CheW is a bacterial coupling protein that links chemoreceptors to the kinase CheA.

Target sequence: MVSDAFLRDSGRLSPGASGRGREEQFLRFYLEPDTKVMLPVSQLTEVLTIPLGQIIPIPHMPSWVMGVYNWRGEILWMVDLGQLFGLTSWAQLSLKSSVYKAFVLRAAGNSPEAKKQALGLVISRVEDIEWCDPAAIQSPPAAAVEAGLAPFLRGFWVKPDGDIIVTLDGEAIMAAMPQSGTIELMTVTASCSTS

Starting 78-residue minibinder: MSEIKIKVKGIEYSLDNPDEILKELKKQGYSKEELPDVAKKINVFKEEMKKENVNEKDLRIIAYFIKKKIKKLIKKRQ

This is the structural model for those sequences.
């Protein structure tokens, strides 16, 4: 199990590591056995290990929204990235362990709401760091991607060896969540702590 | 135009003639009701090939999705 310590190591960049480089650090991980996905390390803050059953489903949400988790006394919306790609994620997760692995994605915007927003992204397993020039990430042709999925994809990195790594748009995923006001009211009802 | 091929479960599919992929899947026993997701992506590939300014990397991304749909189709049967 490498994922819990991984962000601590990868989050510390050498000041001299990128003289004039345009490359940026991305965390590569898997959804399903062979779908490689990446997100910028700068947008990820924390790795969570969540026991099954601690994510509370919320009715009338998209299928890829798993529900809410009590994170440090605050509500954290949990997203099933496998479901976003049209996969049966619970079967994949239950085969691996009794816990979910997730990253906490932070909004990169400058607005006060964006800086306070966080989202839990449930994944299959962490793999490695990729150094990728963002200019090499290709925008997907709109017709190539399912219409409901396309807004959540930043692009694809077509590597020379034939691998294609899917780059997610974390801000688009956060923006697609229901209005935070309604969800914040539900935080009180989902909390187990009462006086 | 470069030759684009995808490989799924040991079977290689050429996208030089994308309709041959549907023929091969039907030959393997997949019904017309099982193929609409794959056929949709094949049609996207064909439409992209018709453009005056064809981008080969875009075709490779579409081929990637065709491959994923074929994998999902095979997994449902197994």
């Amino acid at each position: 199990m490498v994922s819990d310590a991984f962000l601590r190591d990868s989050g510390r960049l050498s000041p001299g590591a990128s003289g004039r480089g345009r490359e940026e650090q991305f965390l590569r991980f898997y959804l399903e056995p062979d779908t490689k996905v990446m997100l910028p390390v700068s947008q990820l803050t924390e790795v969570l290990t969540i026991p099954l059953g601690q994510i509370i489903p919320i009715p009338h949400m998209p299928s890829w929204v798993m529900g809410v988790y009590n994170w440090r006394g605050e509500i954290l919306w949990m997203v099933d990235l496998g479901q976003l790609f049209g996969l049966t994620s619970w079967a994949q997760l239950s085969l691996k362990s009794s816990v979910y692995k997730a990253f906490v994605l932070r909004a990169a915007g400058n607005s006060p709401e964006a800086k306070k927003q966080a989202l839990g992204l449930v994944i299959s397993r962490v793999e490695d760091i990729e150094w990728c020039d963002p200019a090499a990430i290709q925008s997907p042709p709109a017709a190539a991607v399912e219409a409901g999925l396309a807004p959540f994809l930043r692009g694809f990195w077509v590597k020379p060896d034939g691998d294609i790594i899917v780059t997610l748009d974390g801000e688009a995923i956060m923006a697609a969540m229901p209005q935070s006001g309604t969800i914040e009211l539900m935080t009180v009802t989902a909390s187990c702590s009462t006086s | 135009m470069s030759e684009i091929k995808i490989k799924v479960k040991g079977i290689e599919y050429s996208l030089d003639n994308p309709d041959e992929i549907l023929k091969e899947l039907k030959k393997q026993g997949y019904s017309k009701e099982e193929l609409p997701d794959v056929a949709k992506k094949i049609n996207v590939f064909k439409e992209e090939m018709k453009k005056e300014n064809v981008n080969e990397k875009d075709l490779r991304i579409i081929a990637y999705f065709i491959k994923k749909k074929i994998k999902k189709l095979i997994k449902k049967r197994q």

The site is a hydrophobic patch on the target's strands (F156, V158, I164, V166), bordered by the Q138–E146 segment and by residues around D34 and G86. The binder initially meets it mainly through helix 3, with additional contacts from helix 2. All structures and binding effects come from computational evaluation of modelled interfaces, and none is measured.

## Design 1: I61V and F65H

Given I61V and F65H, the variant is expected to fall far short of the starting design in binding. Both helix 3 residues originally rest on the target's F156, with I61 also reaching V158 and F65 reaching V145. The variant has no reliable pose, plausibly because a smaller side chain and a more polar ring cover this patch poorly.

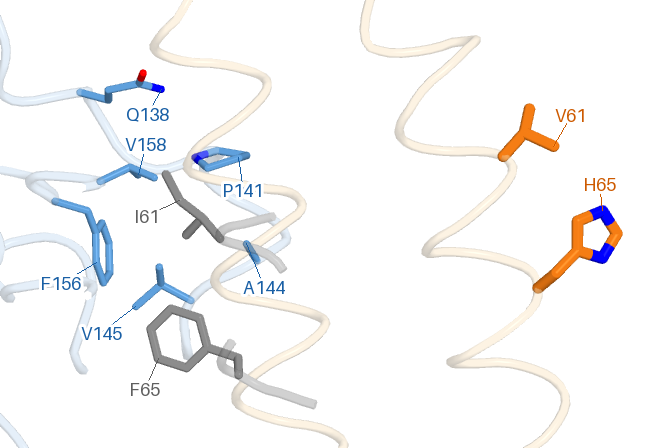
I61V and F65H overlaid on the earlier pose near target V145, F156 and V158, with old side chains gray, new ones orange and target residues blue. These views use one predicted model apiece and draw its polar contacts as dashes; a bond that most other predictions lack is treated as absent in the text.

## Design 2: Y64W and K67R

Calculations indicate that Y64W with K67R, both in helix 3, favors complex formation. W64 keeps the tyrosine's contacts with target F156, I164 and V166 and adds T35, while neither residue at 67 makes a persistent contact. The larger ring may fill the site better, although its effect is not isolated. This becomes the working design.

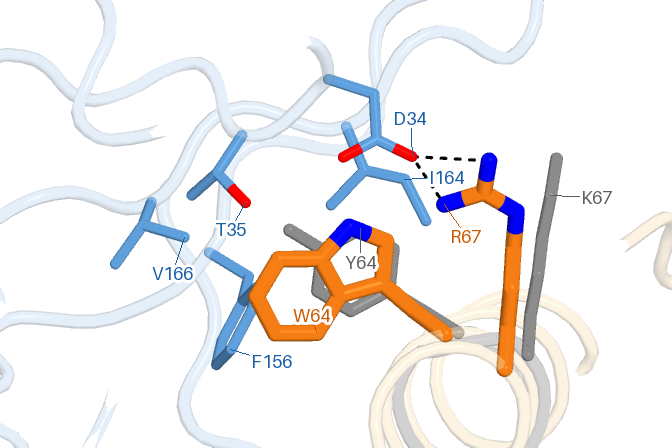
Y64W and K67R with target D34, T35, F156, I164 and V166.

## Design 3: I61V and R67N

With I61V and R67N in place, predicted binding is weaker than for the working design. V61 retains target P140 and F156 but loses Q138 and V158, suggesting that valine is too short. Position 67 makes no lasting contact before or after, and both substitutions are dropped.

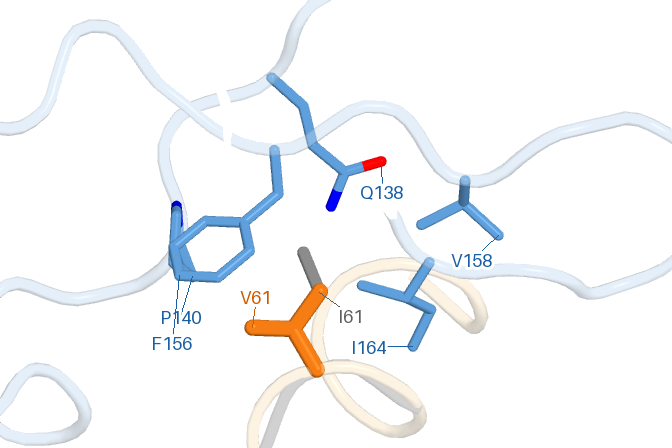
I61V with target Q138, P140, F156 and V158.

## Design 4: I42V and K72W

Following I42V and K72W, the modelled complex is more stable. Position 42, in helix 2, has no regular contact with the target in either form. In helix 3, K72 hydrogen-bonds to the target's G86 backbone, whereas W72 only grazes T88. These contacts do not explain the gain. Both substitutions enter the working design.

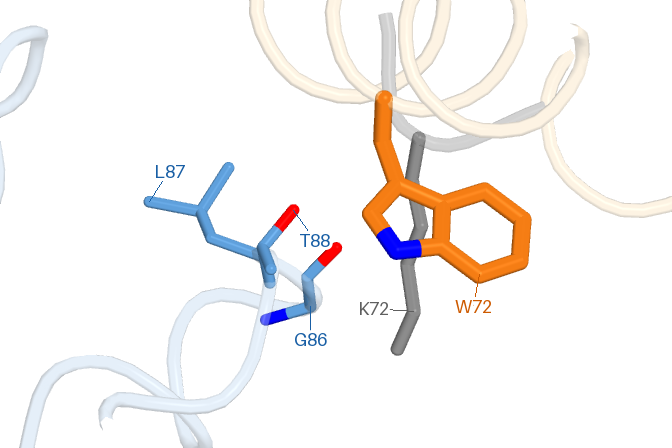
K72W with target G86, L87 and T88.

## Design 5: R60Y and K68M

Given R60Y and K68M in helix 3, the variant is expected to bind less well than the working design. R60 lightly touches target V158 and I164, and Y60 brushes only I164. M68 lies against target F85, giving up the lysine's salt bridge to E32 and hydrogen bonds to T35 and the D34 backbone. Either change could be responsible, and neither is kept.

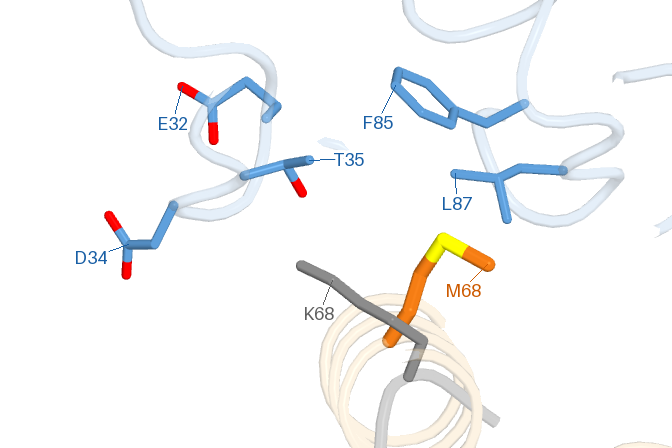
K68M with target E32, D34, T35 and F85.

## Design 6: W64L and F65I

Calculations indicate that W64L with F65I strongly disfavors complex formation. In the working design, W64 contacts target T35, F156, I164 and V166, and F65 contacts A144, V145 and F156. No dependable pose emerges without the two rings. Both replacements are hydrophobic, so size and shape probably matter as well.

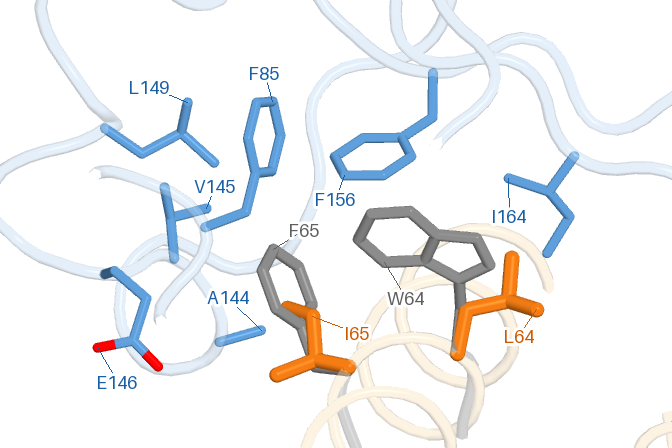
W64L and F65I overlaid on the earlier pose near target V145, F156 and I164.

## Design 7: K41R and K68N

With K41R and K68N in place, computed binding is weaker. In helix 2, R41 preserves the hydrogen bond to the target's A144 backbone but loses the salt bridge to E146. N68 gives up the lysine's links to target E32, D34 and T35 and forms no stable substitute. These uncompensated losses may account for the decline, and the pair is set aside.

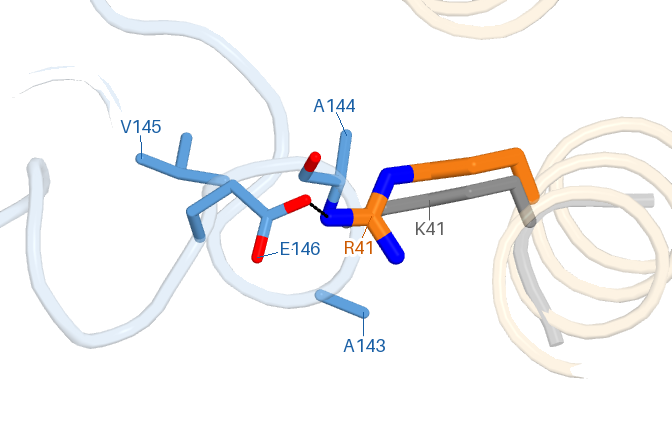
K41R with target A144 and E146.

## Design 8: K41V and F65Y

Following K41V and F65Y, the complex is predicted to be much less stable. V41 loses the lysine's bonds to target A144 and E146. Y65 contacts A144, V145 and F156 just as phenylalanine does, but may place a hydroxyl in nonpolar surroundings. The two effects cannot be separated, and the working design is unchanged.

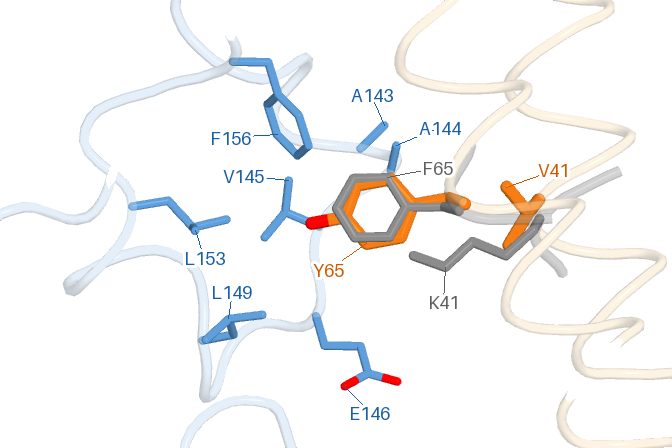
F65Y and K41V with target A144, V145, E146 and F156.

## Design 9: I62P and K75M

Given I62P and K75M, the variant is expected to bind far less well than the working design. The original helix 3 residues make only glancing contacts, I62 with target P141 and A144, and K75 with L93. The variant cannot be placed with confidence. Proline lacks the amide hydrogen needed within a helix and may distort the main binding surface.

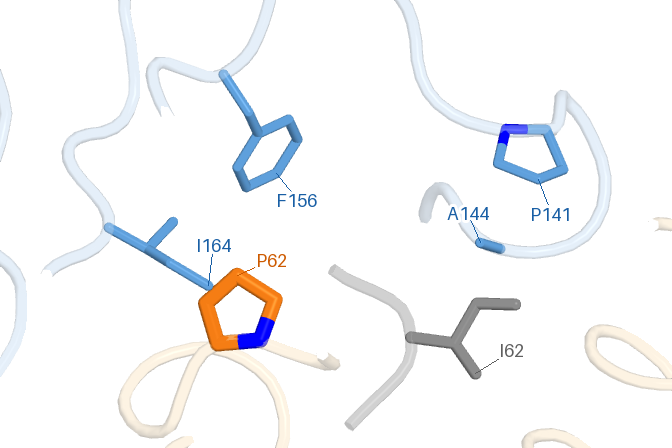
I62P overlaid on the earlier pose near target P141 and A144.

## Design 10: K68L

Calculations indicate that K68L alone favors complex formation. Leucine exchanges the polar bonds to target E32, D34 and T35 for light contacts with F85, L87 and L149. Elsewhere, binder K41, R60 and I61 gain packing against target E146, G162 and P141, respectively.

The binder may settle more closely without a charge to accommodate here. The lysine's bonds are evidently dispensable, so their loss alone is an incomplete explanation for designs 5 and 7. K68L joins the working design.

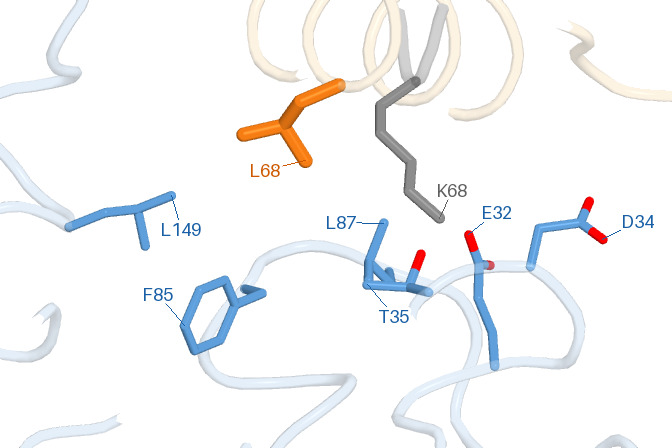
K68L with target E32, D34, T35, F85, L87 and L149.

## Design 11: R60A

With R60A in place, predicted binding is much weaker. R60 now packs against target V158 and G162, whereas alanine merely brushes I164. Binder F65 also loses target E146 and L153 while gaining L149. The long arginine side chain appears to help seat helix 3, and it is retained.

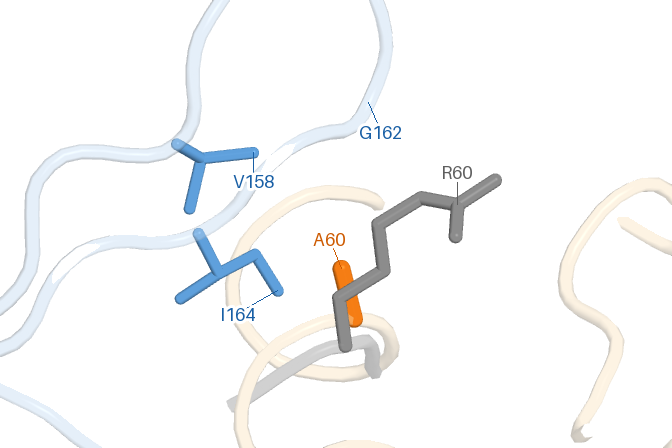
R60A with target V158, G162 and I164.

## Design 12: K57N

Following K57N, the modelled complex is about as stable as before. This helix 3 residue contacts target Q138 and V158 in both forms, and asparagine adds a hydrogen bond to Q138. The bond brings no evident benefit, perhaps because it only replaces bonds to water. The working design keeps K57.

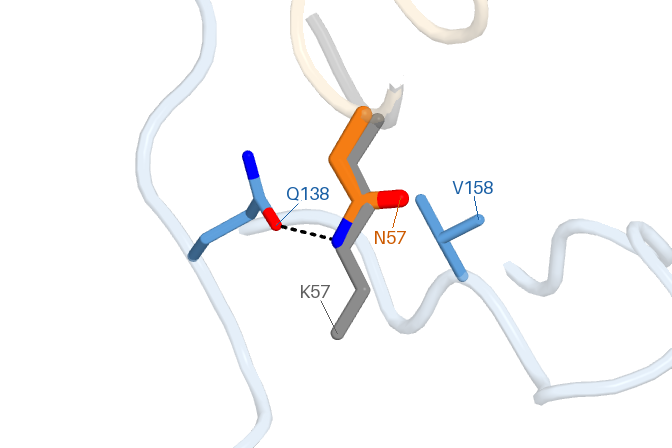
K57N with target Q138 and V158.

## Design 13: I61W and K75L

Given I61W and K75L, the variant is expected to fall well below the working design in binding. I61 is surrounded by target Q138, P140, P141, F156, V158 and I164, while K75 contacts L87 and hydrogen-bonds to its backbone. No credible pose is obtained. Tryptophan probably overfills the space at 61, though losing the K75 bond may contribute.

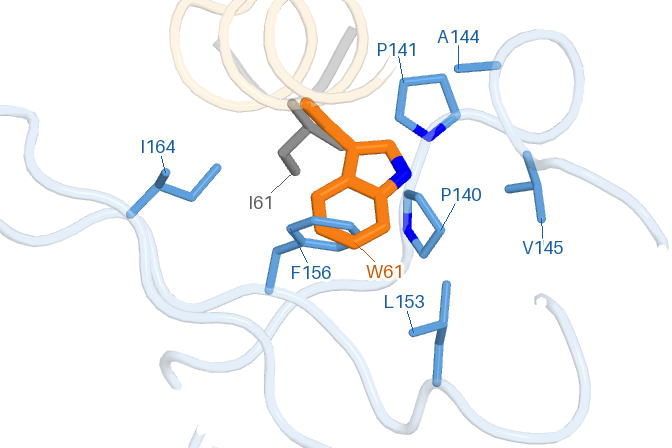
I61W overlaid on the earlier pose near target P140, P141, F156 and I164.

## Design 14: K71F

Calculations indicate that K71F, in helix 3, disfavors complex formation. K71 forms salt bridges with target E32 and D34 and rests on L87. Phenylalanine keeps L87 and adds P33 but cannot pair with the acids. A positive charge seems better suited to this edge, and lysine stays.

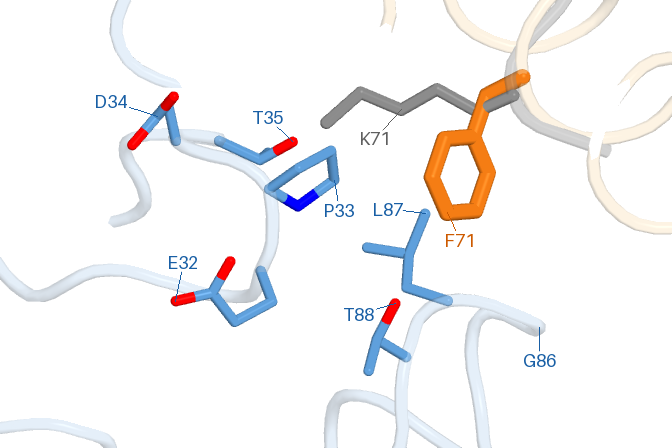
K71F with target E32, P33, D34 and L87.

## Design 15: K57I and W72Y

With K57I and W72Y in place, computed binding is weaker. I57 preserves the contacts with target Q138 and V158. In the working design, W72 now hydrogen-bonds to the target's F85 backbone and contacts G86, E146 and L149, whereas Y72 reaches only L87. The smaller ring is the likelier cause, but is not tested alone. Both substitutions are discarded.

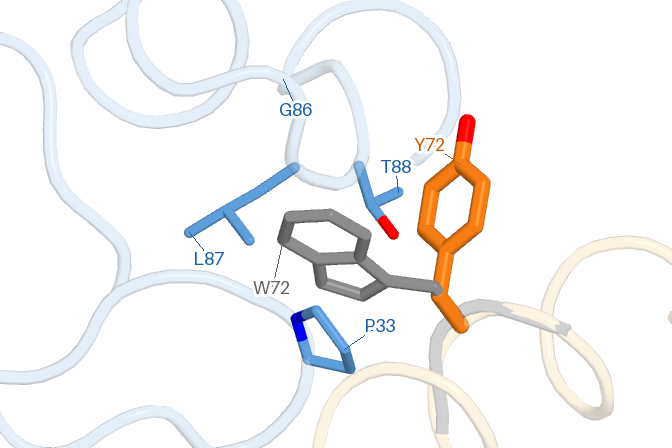
W72Y near target G86, L87 and T88, with the old binder overlaid on the new pose.

## Design 16: K41M

Following K41M, the predicted stability of the complex is essentially unchanged. Methionine lies against target A144 in place of the lysine's hydrogen bond to that residue's backbone and salt bridge to E146. Packing may compensate for these bonds, which the shorter valine of design 8 does not provide. K41 remains in the working design.

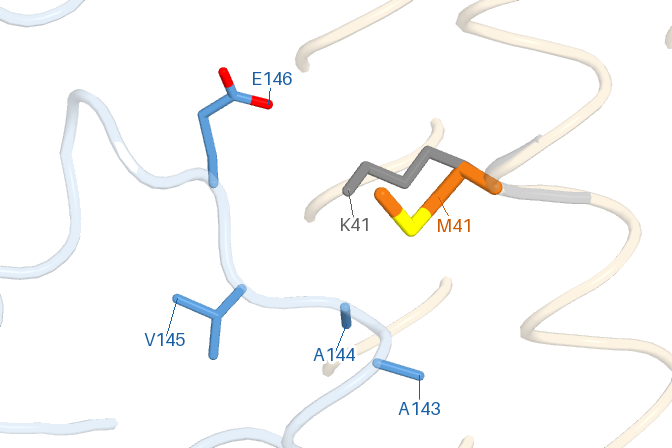
K41M with target A144 and E146.

## Design 17: R67L

Given R67L, the variant is expected to bind far less well than the working design. Although initially without steady contacts, R67 now rests on target D34 and hydrogen-bonds to its backbone and to T35. Leucine loses all of these, and binder W72 loses its bond to target F85. Arginine appears to anchor this edge in the current pose and is kept.

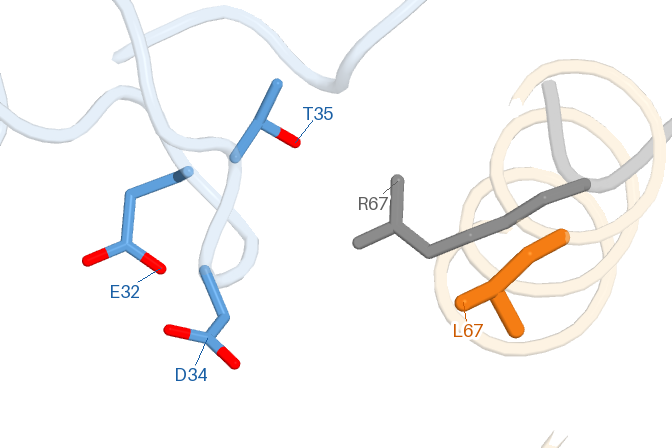
R67L with target E32, D34 and T35.

## Design 18: F65L and K69R

Calculations indicate that F65L with K69R, both in helix 3, disfavors complex formation. F65 contacts target P140, A144, V145, E146, L153 and F156, of which leucine keeps only A144 and F156. R69 maintains the salt bridge to E146 but not the packing against it. Reduced coverage at 65 plausibly contributes, and neither substitution is adopted.

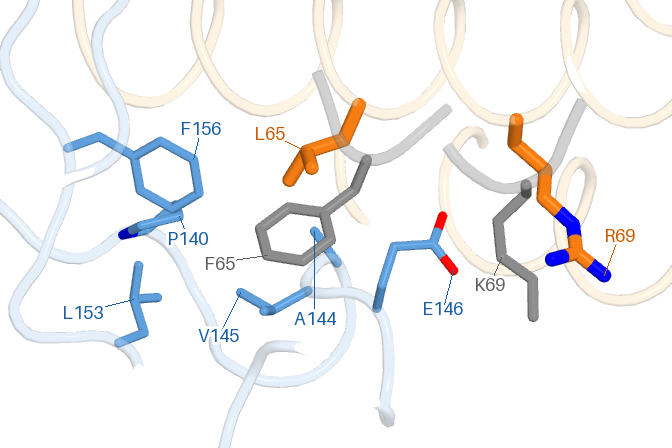
F65L and K69R with target P140, A144, V145, E146, L153 and F156.

## Final design and target preferences

The best overall is design 10, which carries I42V, Y64W, K67R, K68L and K72W. It has a confidently modelled interface and is predicted to bind far better than the starting design.

Final sequence: MSEIKIKVKGIEYSLDNPDEILKELKKQGYSKEELPDVAKKVNVFKEEMKKENVNEKDLRIIAWFIRLKIKWLIKKRQ

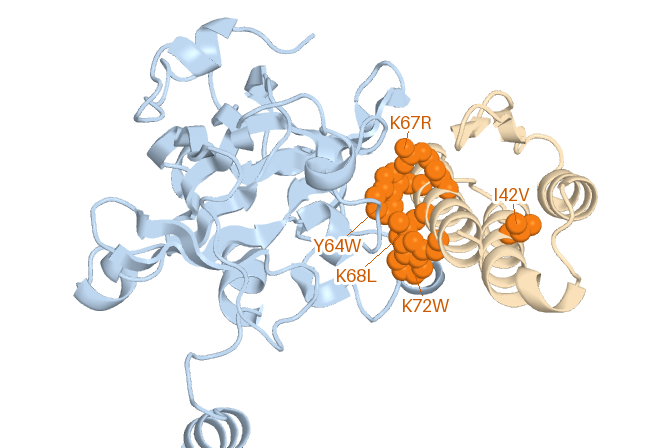
The final complex, with the target pale blue, the binder pale orange and side chains that differ from the start as orange spheres.

The predictions favor a helix that presents I61, W64 and F65 to the hydrophobic patch around target F156. Isoleucine appears to be the right size at 61, with tryptophan preferred at 64 and phenylalanine at 65, although these positions are only varied alongside others.

Around this core, single substitutions support a long arginine at 60 against target V158 and G162, a hydrogen-bonding arginine at 67 against D34 and T35, and a positive lysine at 71 against E32 and D34. Leucine is favored over lysine at 68, near target F85, L87 and L149. Paired substitutions also suggest tryptophan at 72. Binder positions 41 and 57 are more permissive, accepting methionine and asparagine, respectively.

The predictions argue against shrinking or overfilling the core, adding polarity at 65, placing proline within helix 3, truncating R60, or replacing R67 or K71 with hydrophobic residues.